Antibody Fv design against SepF

SepF is a cell division protein, and the target here may be just one domain of it.

Target sequence: MAIKDFVGKMKGNEDEYMELEGEEAQVDKRMLVEVERLDNYADSDRLQRKVREGNILLVKIRDLKAKDMEELKRSVEKLRKTCLAINGDIAGLGEDWLVLTPSTAMVHREQAS

The site centred on a helix presenting K73, E77, R80 and K81 among the hydrophobic V76 and L84. It extended over the neighbouring strand at I90 to G92, the N-terminal helix and the tail around R109.

The binder was an antibody Fv. Its residues are marked HC (heavy chain) or LC (light chain) and numbered sequentially along each chain; unmarked residues belong to the target. All structures, and every call on whether binding rose, fell or held, came from computation rather than measurement. Each trial was built on and compared with the best design so far.

Starting design: VH: EVQLQESGPSLVKPSQTLSLTCSVTGDSVTNDIWSWIRKFPGNKLEYMGYILPTGGAVYHPSLKSRISITRDTSKNQYYLQLNSVTTEDTATYYCASFDLDVWGAGTTVTVSS VL: DIVLTQSPATLSVTPGDSVSLSCRASQSVLLFLHWYQQKSHESPRLLIKYATQRDSGIPSRFSGSGSGTDFTLSINSVETEDFGMYFCQQSLGTFSTFGGGTKLEIK

The predicted pose of the binder on its target:
């Protein structure tokens, strides 16, 4: 999926707001950390929805990386742009995992010198 | 073919606002995410922020109190404003596509009394 | 921010030498690491994208390798036109970051 397709979706869905709020009482639903897989490009649509729902995703990419590197690149680029649009975060973990977070969480990064 | 060209003053006094324009040809400013990047005299590059197809902007946390990125779709341009500049803001400023595969030529701005 | 550490800071070589430039990331960027060349008074030019893929028009003497946190740009048989600055850049994080650069200069 090229950046221009992502741009078209952003323009067509301007009412997609990332407000996660209010003081939901409680009642407090804990933020979920979900273990997921990215096995093909179509999985990126499901992962997009899950991170927009406010959950942290740990996404295994090993099999797609081994099968089709170009599809992996397209999928990760789409997910990165989703995280940008919702003010979330994205990071690699080792060579086989991707972390996606909503706006309420971020991946800690140390200042190396 | 997409082309980017920066314009603006080459000299700005401390405490003033630095204002730069990027003219986009070969694509619409609403069709991509567009960036501002600067290179300091020691060759350090800094990604300052970008503007989304929706017109919203995202800023690097170190700059967000004094940076503004906006656009004018009728002129097919986007803009950088950096308030309250100091000599530490002396740099070459570049506009670029989000993926950094297209860059403007750069414009050198000196902040000096 | 993801810190990219490039080494060495300066390489002094004779045309015809082969060289390797290192970029190390403070956390995994998977394959989302890119290499740029910048000559004096020019804007950065993309050489290698996604760790290993030459951009269109880039000579075959340039090659990239690595994944995760450790990346290398190799130049086989440096030509006089190759002298200048080389930067790595990561595009996985929500803000891209750049390495501090390696200056390739004539001995």
């Amino acid at each position: 999926m090229a950046i221009k397709d992502f741009v078209g979706k952003m323009k067509g869905n301007e009412d997609e707001y990332m407000e996660l709020e209010g003081e939901e009482a409680q009642v407090d639903k804990r933020m979920l950390v979900e273990v997921e897989r990215l096995d093909n490009y179509a999985d990126s649509d499901r992962l997009q929805r899950k991170v927009r729902e406010g959950n942290i995703l740990l996404v295994k990419i090993r099999d797609l990386k081994a099968k089709d590197m170009e599809e992996l690149k397209r999928s990760v680029e789409k997910l990165r742009k989703t995280c940008l649009a919702i003010n979330g975060d994205i990071a690699g973990l080792g060579e086989d995992w991707l972390v996606l977070t909503p706006s309420t969480a971020m991946v800690h990064r140390e200042q190396a010198s | 073919e997409v082309q980017l060209q920066e314009s603006g003053p080459s000299l700005v006094k401390p405490s003033q606002t630095l204002s730069l324009t990027c003219s986009v040809t070969g694509d619409s400013v609403t069709n991509d995410i567009w960036s501002w990047i600067r290179k300091f005299p020691g060759n350090k590059l800094e990604y300052m922020g970008y503007i989304l197809p929706t017109g919203g902007a995202v800023y690097h946390p170190s700059l967000k109190s004094r940076i503004s990125i906006t656009r004018d779709t009728s002129k097919n341009q986007y803009y950088l404003q950096l308030n309250s500049v100091t000599t530490e803001d002396t740099a070459t400023y570049y506009c670029a596509s989000f993926d950094l595969d297209v860059w403007g030529a750069g414009t050198t701005v000196t902040v000096s009394s | 921010d993801i810190v990219l550490t490039q080494s060495p800071a300066t390489l002094s070589v004779t045309p015809g030498d082969s060289v390797s430039l290192s970029c190390r990331a403070s956390q995994s960027v998977l394959l989302f690491l890119h290499w740029y060349q910048q000559k004096s008074h020019e804007s950065p030019r993309l050489l290698i994208k996604y760790a290993t893929q030459r951009d269109s028009g880039i000579p075959s003497r340039f090659s990239g390798s690595g994944s995760g946190t450790d990346f290398t740009l190799s130049i086989n048989s440096v030509e006089t036109e190759d002298f200048g600055m080389y930067f790595c850049q990561q595009s996985l994080g929500t803000f891209s970051t750049f390495g501090g650069g390696t200056k390739l200069e004539i001995k």

In trial 1, with HC I33F, HC T54I and LC S96P, predicted binding went down. HC I33 in CDR-H1 had only grazed F6, whereas the phenylalanine lay against K81 and L84. HC Y50 lost its own contact with L84, so the new ring may have displaced a useful neighbour. The other mutated positions made little or no contact before or after.

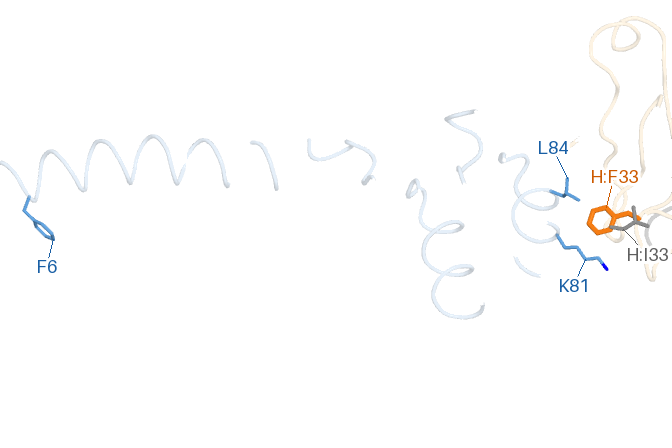
HC I33F near F6, K81 and L84, with the old side chain in gray, the new one in orange and target residues in blue. Only one of the repeated predictions is pictured each time, with dashes for its possible hydrogen bonds; a bond that most other predictions lack is treated as absent in the text.

Trial 2, comprising HC F98Y, LC S91N and LC L92A, was predicted to be strongly affinity-reducing, and the complex could not be modelled reliably. Previously, HC F98 in CDR-H3 had covered R80, K81 and L84, while in CDR-L3 the LC S91 backbone bonded to R80 and LC L92 rested against I90, A91 and L98. Removing most of that leucine plausibly cost hydrophobic contact.

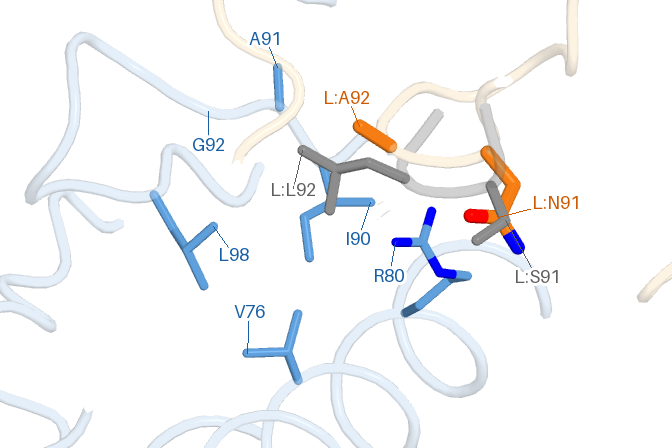
LC L92A and LC S91N with V76, R80, I90, A91 and L98.

In trial 3, HC I33R, LC L30P and LC L92G seemed, in the prediction, to diminish affinity greatly. Again no dependable binding arrangement emerged. LC L30 in CDR-L1 had touched I61, G92 and E95, so both leucines along the target strand were gone. Proline and glycine may also have changed the shapes of their loops.

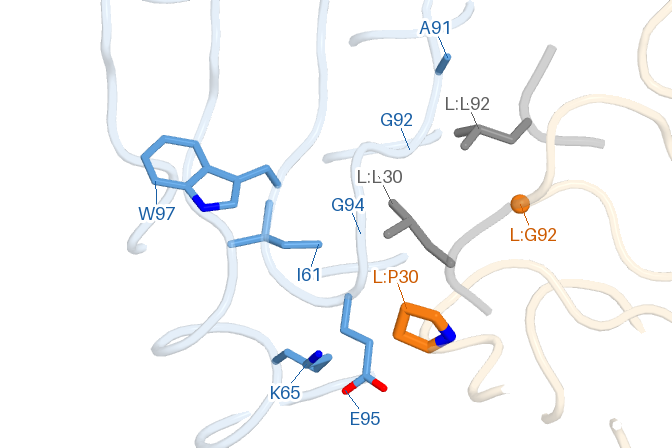
LC L30P and LC L92G with I61, A91, G92 and E95.

Swapped in for trial 4, LC Q53E and LC S91G greatly boosted predicted binding and were carried forward. LC Q53 in CDR-L2 had hydrogen-bonded to E70 and K73; the glutamate formed a salt bridge with K73, though it sat near the like-charged E70. LC G91 kept the backbone bond to R80. Charge pairing, extra room in CDR-L3 or both could have supplied the gain.

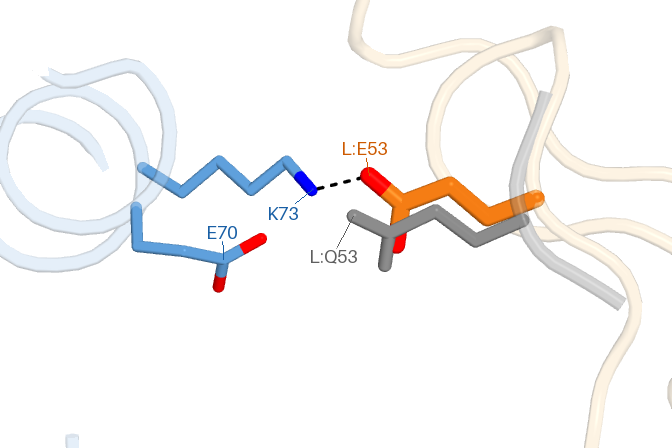
LC Q53E beside E70 and K73.

Trial 5 tested HC V58F, HC F98Q and LC S96I. The computed verdict was neutral, and they were not kept. HC 58 in CDR-H2 moved its contact from L84 to N87, and HC Q98 retained L84 but released R80 and K81. New hydrogen bonds, from HC Y50 to the L84 backbone and from LC T94 to the G88 backbone, may have compensated. LC 96 still only brushed R80.

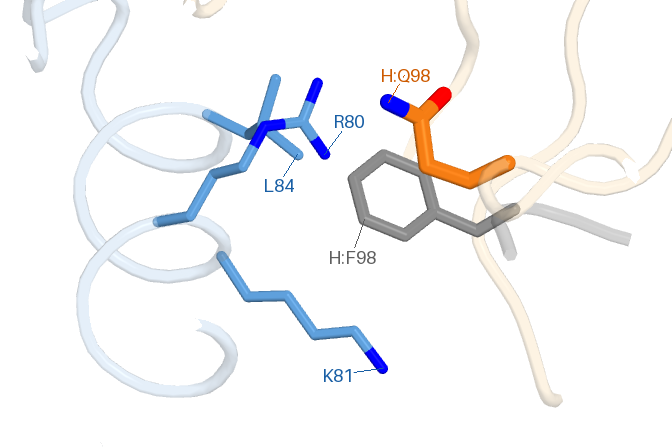
HC F98Q with R80, K81 and L84.

With HC Y50L, LC G91D and LC L92M in trial 6, predicted binding fell sharply. The leucine still touched L84, and the aspartate gained a salt bridge with R80. However, LC M92 lacked the backbone bond that LC L92 had made to R80, and LC S28 lost its backbone pairing with G92. The added charge pair apparently could not offset a disturbed fit along the strand.

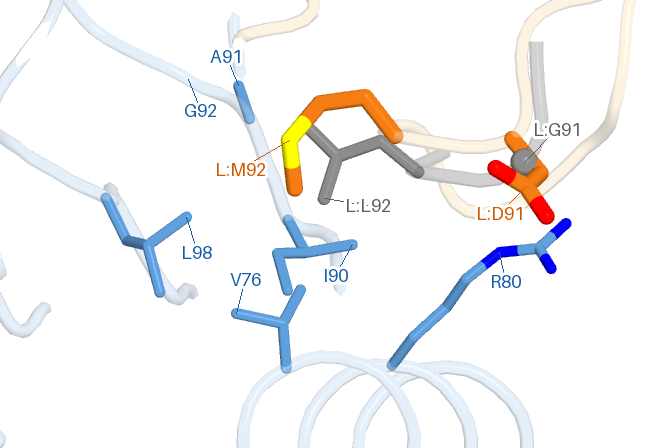
LC L92M and LC G91D with V76, R80, I90, A91 and L98.

Trial 7, comprising HC V58I, LC Y50T and LC G91S, was predicted to be strongly affinity-reducing. LC Y50 in CDR-L2 had lain against K73 and hydrogen-bonded to E77, but the shorter threonine reached only K73. LC L31 and LC F32 also lost contacts with this helix, suggesting a looser fit. HC 58 still touched L84, and LC 91 still bonded to R80.

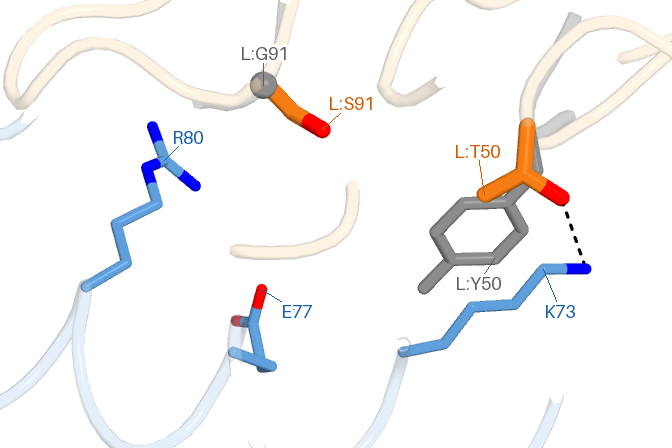
LC Y50T and LC G91S with K73, E77 and R80.

In trial 8, HC F98Q, LC T52N and LC G93A appeared to enhance modelled affinity, and were kept. This time HC Q98 hydrogen-bonded to R80 while touching L84, and HC Y50 again bonded to the L84 backbone. LC A93 preserved its backbone bond to R80, and LC 52 stayed clear of the target. Since HC F98Q had also been in neutral trial 5, its partners probably mattered.

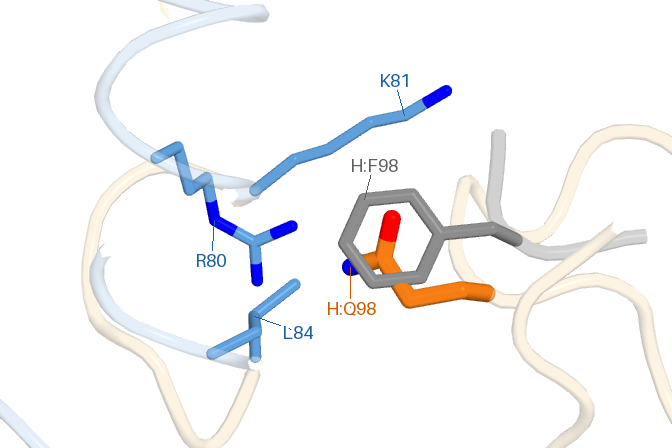
HC F98Q against R80, K81 and L84.

Introduced in trial 9, HC Y50A, LC G91S and LC L92F severely impaired predicted binding. Alanine gave up the tyrosine's packing and hydrogen bond at L84. LC F92 reached V76, G92 and L98 but lost I90 and the backbone bond to R80, suggesting that the ring sat differently from leucine. LC S91 kept its R80 bond, while LC I2 and LC Q27 lost their hold on R109.

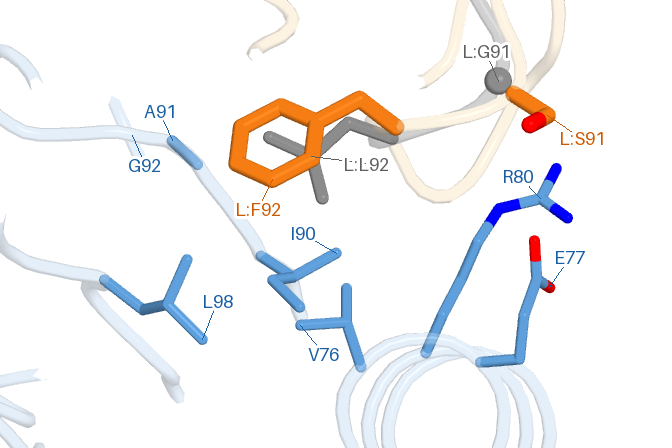
LC L92F and LC G91S with V76, R80, I90, A91 and L98.

Trial 10 tested HC Q98G, LC E53K and LC G91S. The computed verdict was a large loss. Glycine removed the HC 98 contacts with R80 and L84. LC K53 traded the salt bridge with K73 for one with E70, placing a positive charge near the target's lysine. LC S91 again kept its backbone bond, so the contacts did not reveal any cost of serine.

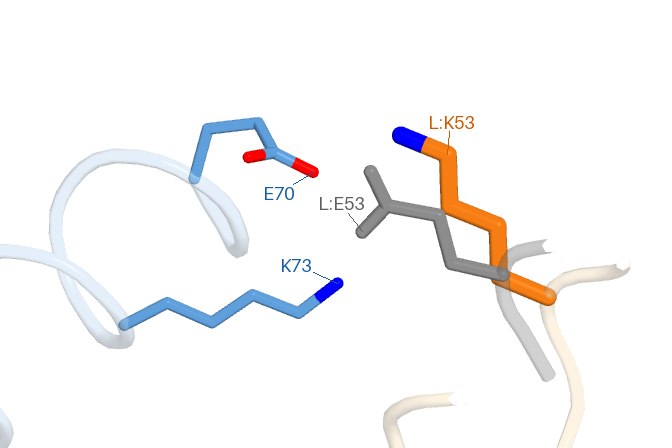
LC E53K beside E70 and K73.

With HC Y50N and LC L92I in trial 11, predicted binding went down. Asparagine scarcely reached L84 and lost the tyrosine's hydrogen bond. Isoleucine retained the leucine's contacts with R80, I90 and A91, yet LC S28 no longer paired with the G92 backbone. Either the reduced cover over L84 or a shift caused by the branched side chain could have been responsible.

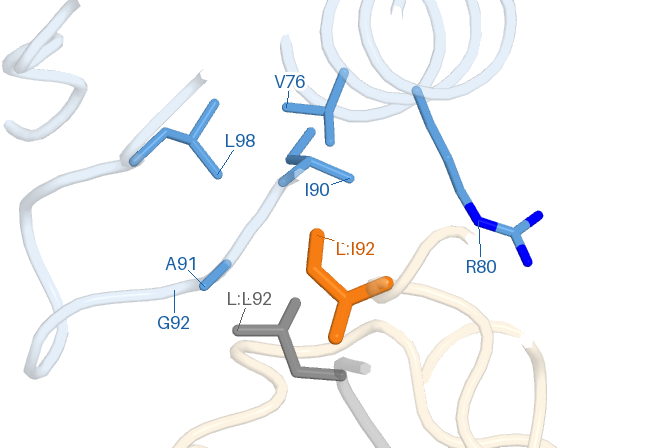
LC L92I with R80, I90, A91 and G92.

Trial 12, comprising HC Q98G and LC S96A, was predicted to be affinity-reducing. HC 98 again lost R80 and L84, while LC 96 gave up only a marginal contact with R80, making the glutamine the likelier loss. The drop was smaller than in trial 10, hinting that LC E53K, LC G91S or both had added to the damage there.

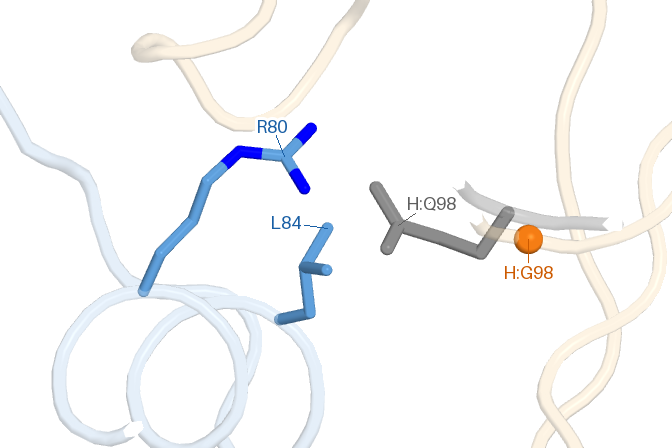
HC Q98G near R80 and L84.

In trial 13, HC V58F, HC Q98E and LC L31V seemed to enhance computed affinity, and were carried forward. Glutamate turned the hydrogen bond with R80 into a salt bridge and still touched L84. HC 58 stayed against N87, and LC 31 against M69 and K73. The charge pair was the most evident explanation, though it was never tested alone.

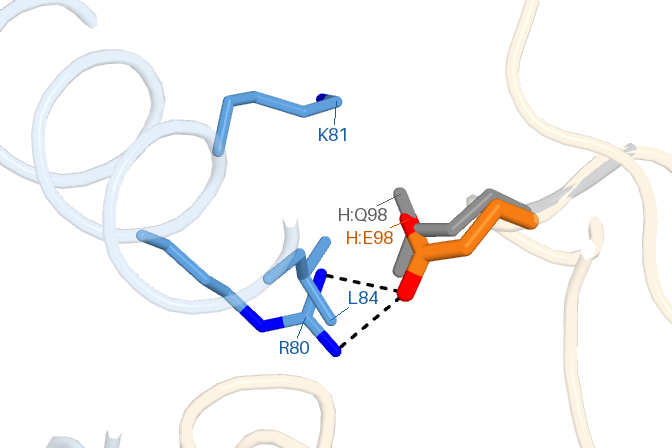
HC Q98E with R80, K81 and L84, the old binder overlaid on the new pose.

Swapped in for trial 14, HC F58V, LC F32Y and LC L92I greatly weakened predicted binding. HC 58 kept N87. LC F32 had touched V76 and E77; tyrosine bonded to the K73 backbone but left E77, as did the hydrogen bond from LC Y50. LC I92 lost A91, and LC S28 again came away from G92. The added hydroxyl and altered branching may have unsettled both helix and strand contacts, despite a new salt bridge from HC E98 to K81.

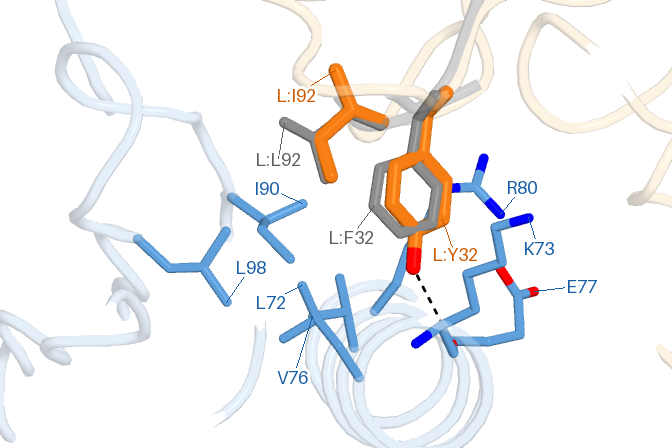
LC L92I and LC F32Y with K73, V76, E77, R80 and I90.

Trial 15 tested LC S28T, LC G91V and LC L92V. The computed verdict was a large loss. Threonine stayed against the strand but lacked the serine's hydrogen bonds to the G92 and G94 backbones. LC V91 still bonded to R80, whereas LC V92 kept only A91. Side chains that branch close to the backbone may have been too awkward for these loops.

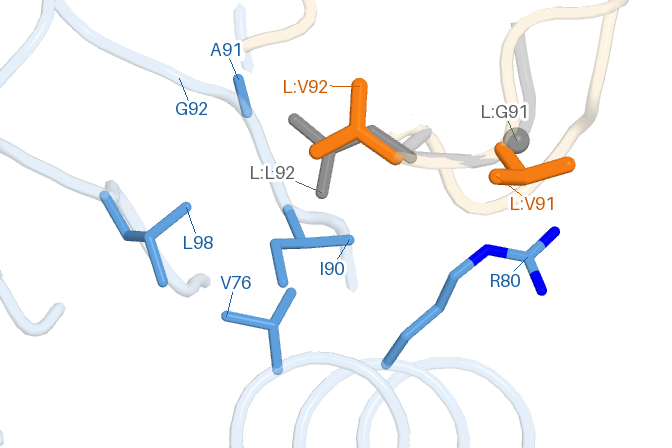
LC L92V and LC G91V with R80, I90, A91 and L98.

With HC N31S, HC T54D and HC G56E in trial 16, predicted binding stayed about level, and they were not kept. Both new CDR-H2 acids formed salt bridges with K11, and HC 54 shifted from M10 to V7. HC 31 only grazed I3 either way. Charge pairs at this edge perhaps gained little over interacting with water.

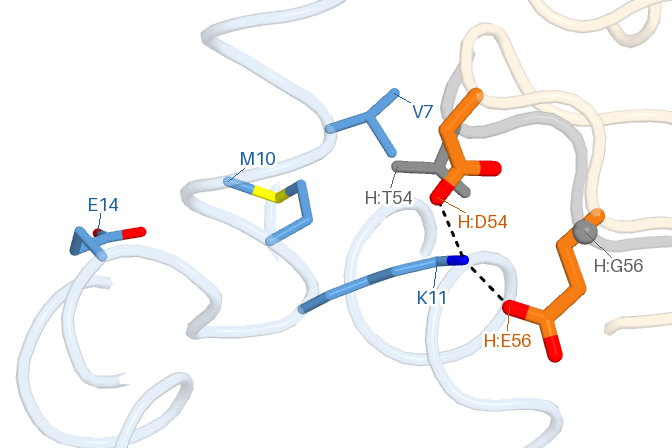
HC T54D and HC G56E with V7, M10, K11 and E14.

Trial 17, comprising HC T30W, HC Y50M and LC T94Y, was predicted to be affinity-reducing. Tryptophan found no lasting contact where threonine had brushed V7. HC M50 and LC Y94 both touched L84, and the latter reached R80, but the hydrogen bonds to the L84 and G88 backbones disappeared. Hydrophobic bulk apparently did not replace those bonds.

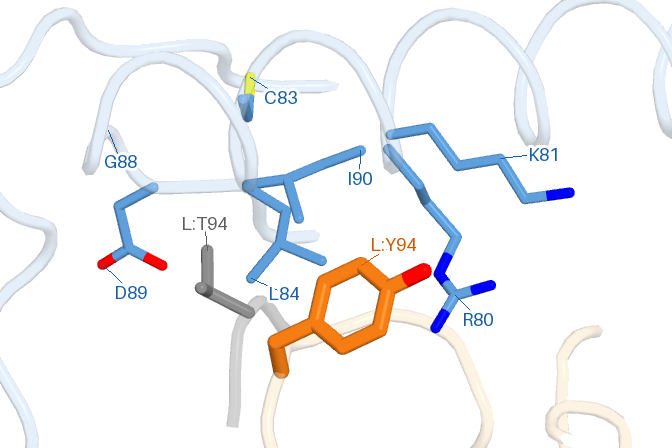
LC T94Y with R80, L84 and G88.

The best design overall came from trial 13. It carried HC V58F, HC F98E, LC L31V, LC T52N, LC Q53E, LC S91G and LC G93A. It was predicted to bind far better than the start, with a confidently modelled interface.

Final design: VH: EVQLQESGPSLVKPSQTLSLTCSVTGDSVTNDIWSWIRKFPGNKLEYMGYILPTGGAFYHPSLKSRISITRDTSKNQYYLQLNSVTTEDTATYYCASEDLDVWGAGTTVTVSS VL: DIVLTQSPATLSVTPGDSVSLSCRASQSVLVFLHWYQQKSHESPRLLIKYANERDSGIPSRFSGSGSGTDFTLSINSVETEDFGMYFCQQGLATFSTFGGGTKLEIK

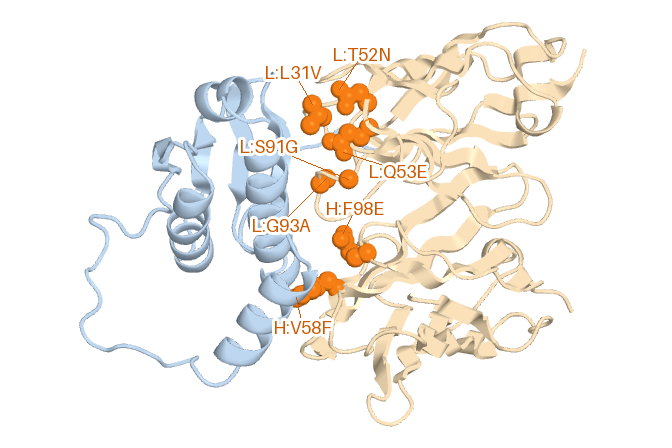
The final complex, with the target in pale blue, the binder in pale orange and side chains differing from the start as orange spheres.

Because mutations always came in groups, the preferences at individual positions remained inferences. The predictions favored acids facing the central helix's positive charges, with glutamate at LC 53 for K73 and at HC 98 for R80. They also favored glycine at LC 91 and leucine at LC 92, in a loop whose backbone held R80 while the leucine covered I90 and A91. Every trial replacing either residue lowered predicted binding.

Around that core, the favored design kept HC Y50 and LC T94 to cover L84 and bond to the target backbone, LC F32 and LC Y50 against the helix at V76 and E77, and LC S28 and LC L30 along the strand. The predictions argued against stripping the side chain from HC 98, reversing the charge at LC 53, or trading backbone hydrogen bonds for bulk. Extra salt bridges, at K11 or from LC 91 to R80, did not bring a predicted gain in the combinations tried.